Mutations in a minibinder against a phage protein

The target is a phage protein with this sequence: MEEELDIIALVSESLAGLNVDVIEGWYDKELNNTHITVHEYLDQEDDFEDDDASTLEHNLQIDVWSMDSLEAYTLKKKIRKLMKKNEFKYESGQDFYEVDTGIYHKALRFTYLEEI

The starting minibinder had this sequence: QNMRKLTKKERQEFIGFIADLGVQIEYVEARMAQGGAPEDPDDAVDMEEYQQSKRQRQLYLQIISQ

The two are predicted to dock like this:
């Protein structure tokens, strides 16, 4: 029986305890509330020399958007903890501040190895 | 004194970063003042990250004071 993994659903389930909206996609300026967006990204570095056909790598970006700096920071820390607990590997992070909207943005990148 | 003058937008960006770093620093300092070991080791204070945040905030303060 083949099980089809929905990696975005897995991320959403991993973050469910935060009680913050988790939305697939990118920032929507019509959403003024604190929210989290999730999307897959492509790693531009080509590494085909590894012939391990038993795993599939998923590359994920999670972005926190909030007008409250403390809230954004604490969510970033909570996200890192929850993702680690659920077998995601933290790769990198970057913080931004959008002057025009007053929004704090924390970008986090993770990888997940799916056994296939 | 051949310091490059900041644009108004650049200055506002640094002000926002300074405020953001200040919040992070205050949070960490409050955690350190509580003392004791955290129940979850993942909640432990990352001292290198904390010191880097302090250095970065000080740098941004110097940049905007010009």

All structures and changes in binding described here were computed, not measured.

The first step was R31L, in the binder's first helix, where the arginine had no lasting contact with the target. The variant's predicted affinity was about the same as that of the starting design, which was kept. The leucine did not engage the target either, so there was apparently little to gain or lose in this background.

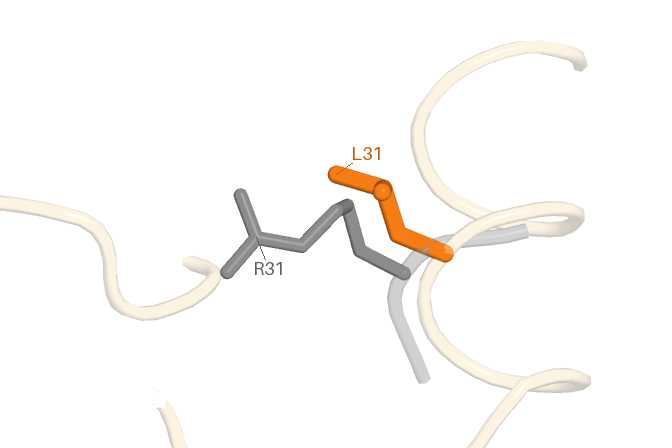
R31L, with the old side chain in gray and the new one in orange; target residues, blue in these close-ups, are too distant to be drawn here. In every panel, a dashed line is a polar contact in that particular model; the description keeps to bonds found in a majority of the models.

The next step paired E13D with D42L. Binder E13 had rested against target V99, while D42, in the binder's loop, had touched target K81 and formed a salt bridge with K84. The pair was predicted to weaken binding greatly and was dropped. The variant could not be placed reliably on the target. Removing an acid beside two lysines is a plausible cause, but the shorter side chain at 13 may also have mattered.

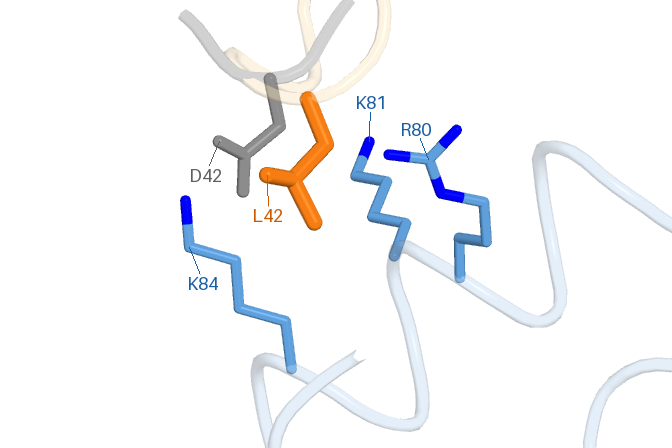
D42L, with the variant laid onto the earlier design's pose beside target R80, K81 and K84.

K9G and Q24K came together in the first helix, where K9 had only grazed target V99 and D100, and Q24 had lain against target Y73. With both applied, binding was expected to be far weaker, and neither was kept. No dependable binding mode emerged. Glycine may have loosened the helix, or the new lysine may have been repelled by nearby target K106.

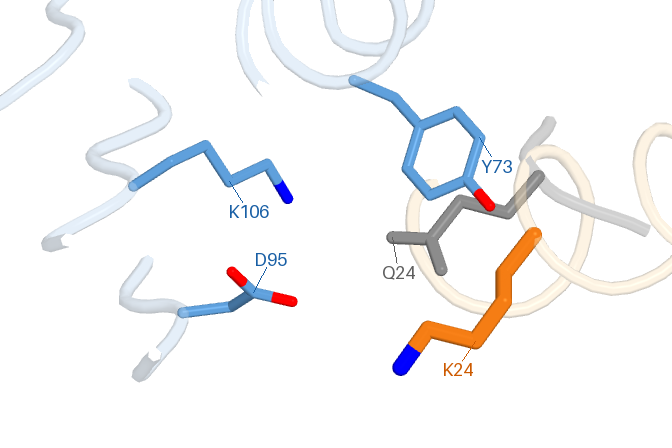
Q24K with target Y73, D95 and K106.

Another step combined Q24M, again replacing the glutamine against target Y73, with A37E, at a loop position that had no regular partner. This variant bound far worse in the prediction and was set aside. Its position on the target was uncertain. Methionine lacks the glutamine's polar amide, which may matter here, although an effect of the added glutamate cannot be excluded.

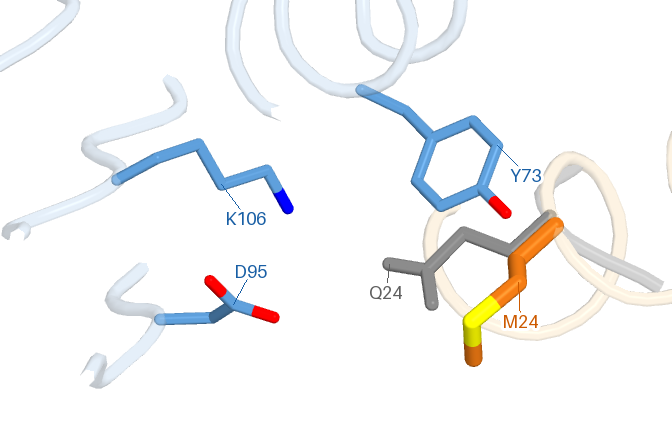
Q24M with target Y73, D95 and K106.

V23Y changed a first-helix valine that had nestled against target S69 and L70. Following this mutation, the binder was predicted to hold the target far less tightly, so the valine stayed. There was no trustworthy complex to inspect, but the simplest reading is that a tyrosine ring was too bulky for a spot where binder and target helices meet closely.

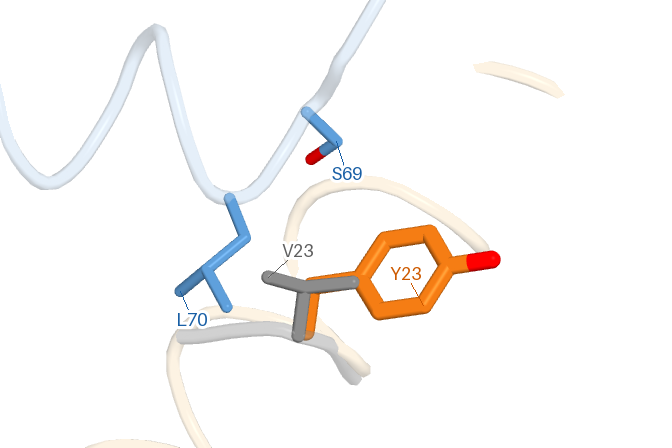
V23Y beside target S69 and L70.

Farther along the same helix, V28D replaced a valine that had only brushed target Y73. The result was a large gain in predicted affinity, and this became the best design so far. The aspartate lay against Y73, hydrogen-bonded to it and formed a salt bridge with target K77; elsewhere, binder K9 settled onto target V99. A carboxylate can accept a hydrogen bond from a tyrosine hydroxyl and pair with a lysine. Valine can do neither, which probably explains the gain.

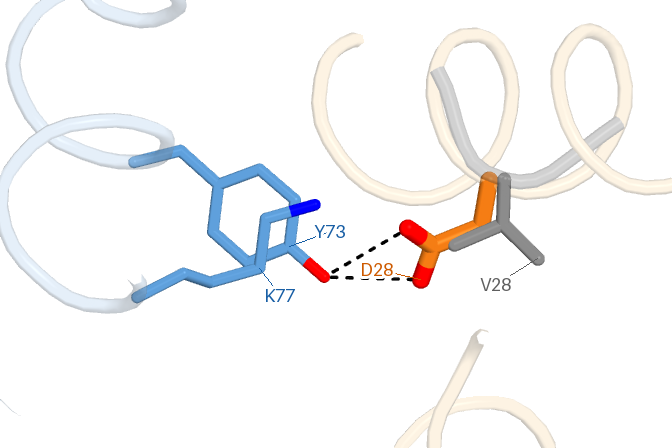
V28D beside target Y73 and K77.

On that background, R31L was combined with Q56K. Binder R31 now sat near the like charge of target K77, while Q56, in the second helix, made no sustained contact. The calculations predicted stronger binding, and both mutations were carried forward with D28. Neither new side chain held on to the target. Relief of repulsion from K77 could explain the gain, and would fit R31L having been neutral earlier, when that close approach was absent. However, Q56K was never tested alone, so neither mutation can take the credit.

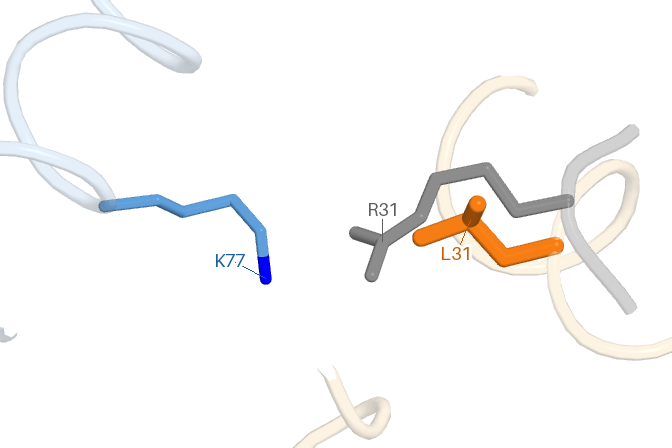
R31L near target K77.

D43S removed a loop aspartate that had formed a salt bridge with target K81. With serine there, binding was expected to weaken relative to the best design so far, and D43 was retained. The serine only skimmed target K77 and K81. The bridge from binder D28 to target K77, which had lapsed in the preceding design, reappeared, but apparently could not make up for the lost charge pair.

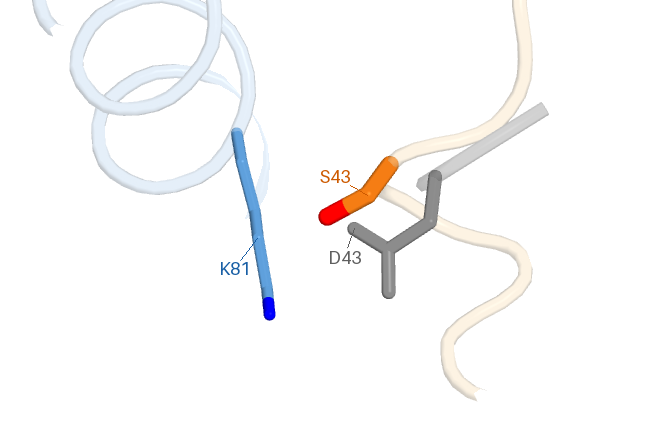
D43S beside target K81.

Next came K9E with Q24L. At this stage binder K9 touched target V99 and paired with D100, while binder Q24 lay on target Y73 and hydrogen-bonded to D95. Modelled binding became far worse, and the pair was discarded. No convincing arrangement of the complex was found. Glutamate would face the like charge of D100, and leucine cannot make the glutamine's hydrogen bond, so either change could have been responsible.

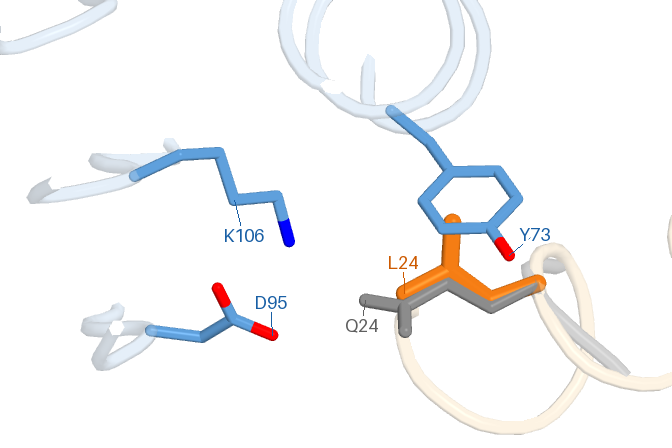
Q24L, with the variant superimposed on the earlier design's pose near target Y73, D95 and K106.

Q12E altered a first-helix glutamine that had leaned on target V99. The binder was then predicted to bind about as tightly as the best design so far, which stayed in place. The glutamate made only glancing contact with target Y97 and V99, suggesting that the original packing contributed little.

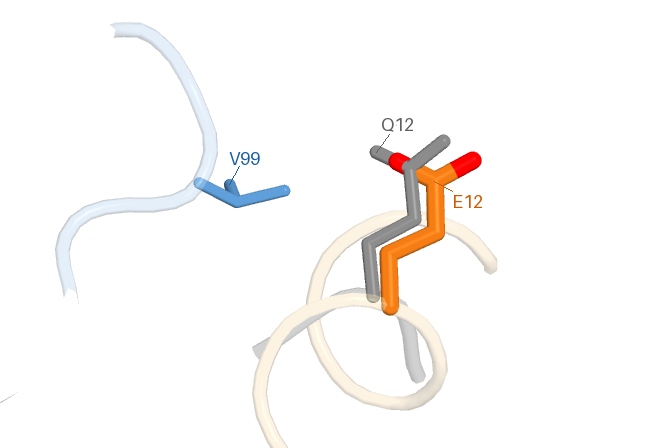
Q12E beside target V99.

F17L exchanged a first-helix phenylalanine that had rested on F96 and Y97 in a target strand. Predicted affinity rose, and L17 joined the best design so far. The leucine kept both contacts and also reached target D95, while binder E49 gained a hydrogen bond to target Y90. The smaller, branched side chain may have let the binder seat better against the strand.

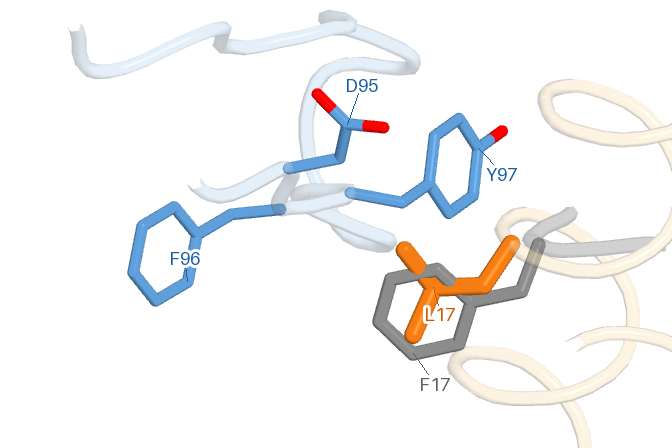
F17L with target D95, F96 and Y97.

E13M replaced the first-helix glutamate lying against target V99. It was predicted to leave binding essentially unchanged and was not adopted. The methionine made just slight contact with target Y97 and V99, and binder L17 lost its contact with target D95. Neither the charge at 13 nor that extra leucine contact therefore seemed essential.

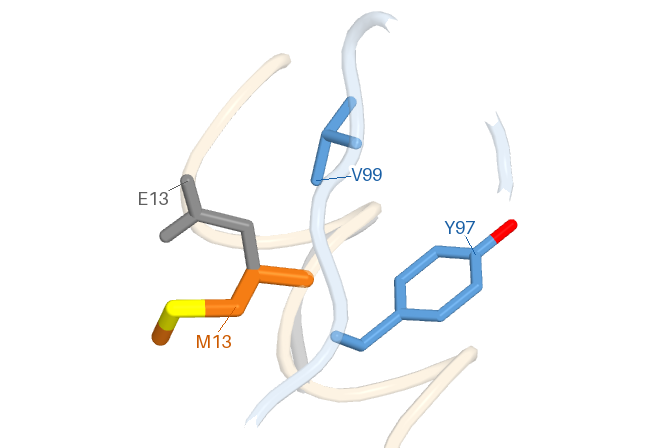
E13M near target Y97 and V99.

D28N and D46W were made together. Binder D28 had been packed against target Y73 and hydrogen-bonded to it, and D46, in the loop, had formed a salt bridge with target R80. With these mutations applied, binding was expected to fall sharply, so both aspartates stayed. The variant had no reliable placement. Losing two acids opposite a basic surface is a likely reason, perhaps compounded by the bulk of tryptophan, but the two effects could not be separated.

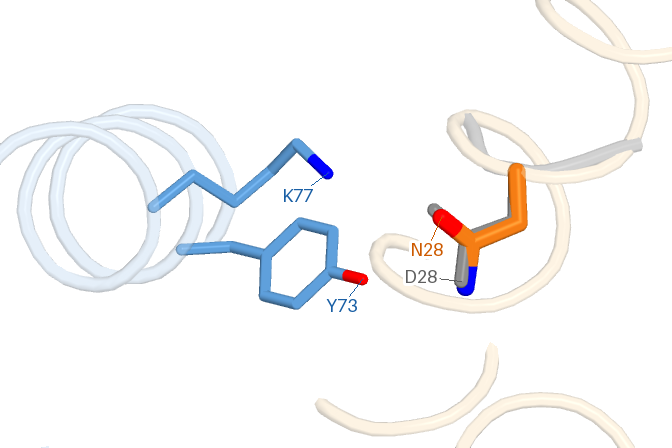
D28N, with the variant overlaid on the earlier design's pose beside target Y73 and K77.

In the second helix, E49D shortened a glutamate that had bridged to target K76 and R80 and hydrogen-bonded to Y90. This left computed binding about where it was, and E49 was kept. The aspartate retained only the bridge to R80, and binder L17 again slipped off target D95. The contacts do not explain why these losses cost so little.

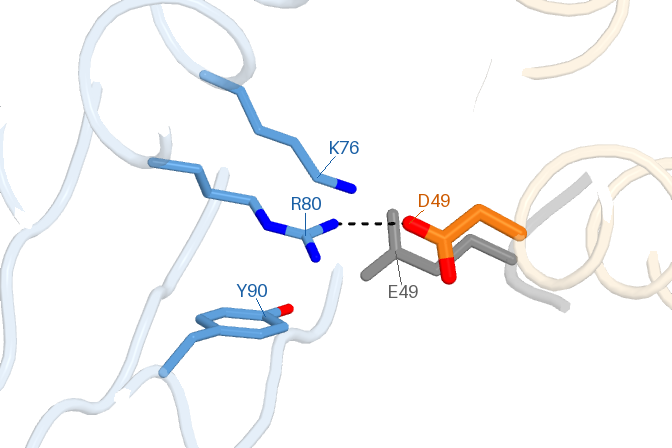
E49D with target K76, R80 and Y90.

K9R changed the first-helix lysine that had been paired with target D100. Afterward, the binder was expected to hold on about as tightly as the best design so far, and the lysine remained. Arginine made the same salt bridge, so either positive side chain appeared to serve.

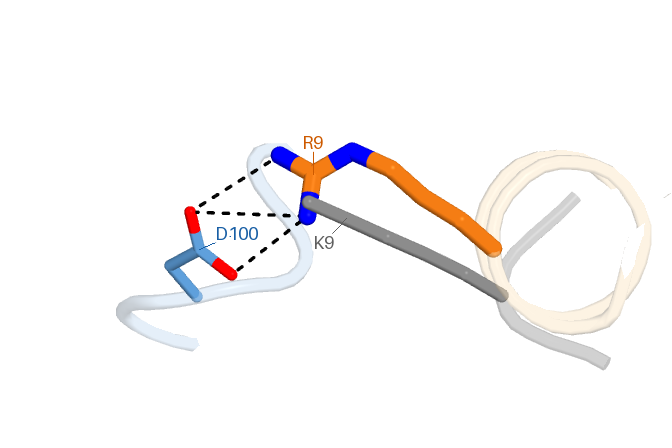
K9R beside target D100.

D20L replaced a first-helix aspartate with mixed surroundings on the target: it had hydrogen-bonded to S69, touched Y104 and paired with K106, but also sat near the like charge of D95. Predicted affinity came out about level, and the mutation was not taken up. The leucine packed against D95 and Y104, while binder V23 lost contact with target S69. New packing and relief of repulsion may have offset the lost polar bonds.

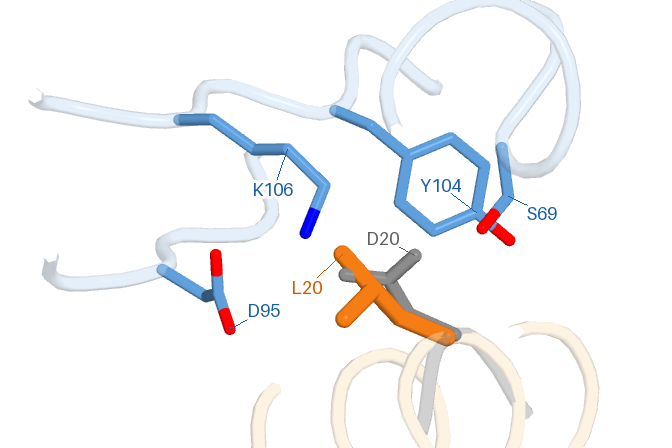
D20L among target S69, D95, Y104 and K106.

The best design overall carried F17L, V28D, R31L and Q56K. It was predicted to bind far better than the start, and its interface was modelled with confidence. Its sequence was: QNMRKLTKKERQEFIGLIADLGVQIEYDEALMAQGGAPEDPDDAVDMEEYQQSKRKRQLYLQIISQ

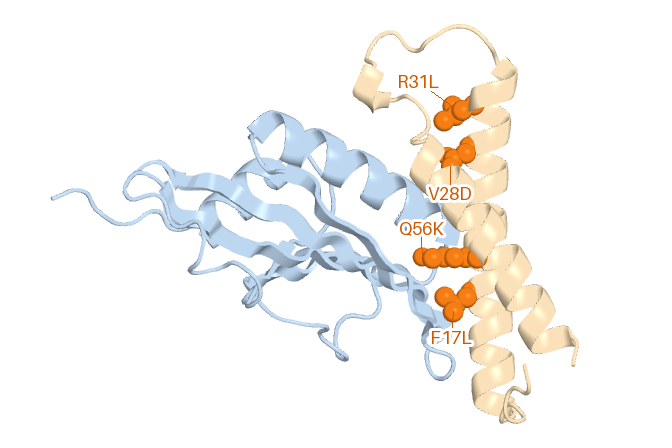
The whole final complex, with the target in pale blue, the binder in pale orange and the side chains that differ from the start as orange spheres.

For this target, the predictions favor a binder that combines a closely fitted helix with a set of acidic side chains. Along the helix, they favor leucine over phenylalanine at 17 against target D95, F96 and Y97, a compact residue at 23 against S69 and L70, and above all aspartate at 28 beside Y73 and K77. Binder Y27 also lay on target L70, Y73 and K77, though it was never varied. Glutamine is the safest choice at 24, with the caveat that every replacement came with a second mutation.

Beyond that helix, the favored design sets acids at binder 40, 42, 43, 46 and 49 against target K76, R80, K81 and K84, with the clearest evidence for D43; either acid served at 49. Lysine or arginine at binder 9 suits target D100, while positions 12, 13 and 20 each tolerated a change in chemistry. The predictions argue against bulk at 23, against stripping acids from the loop and, more tentatively, against a positive charge close to target K77.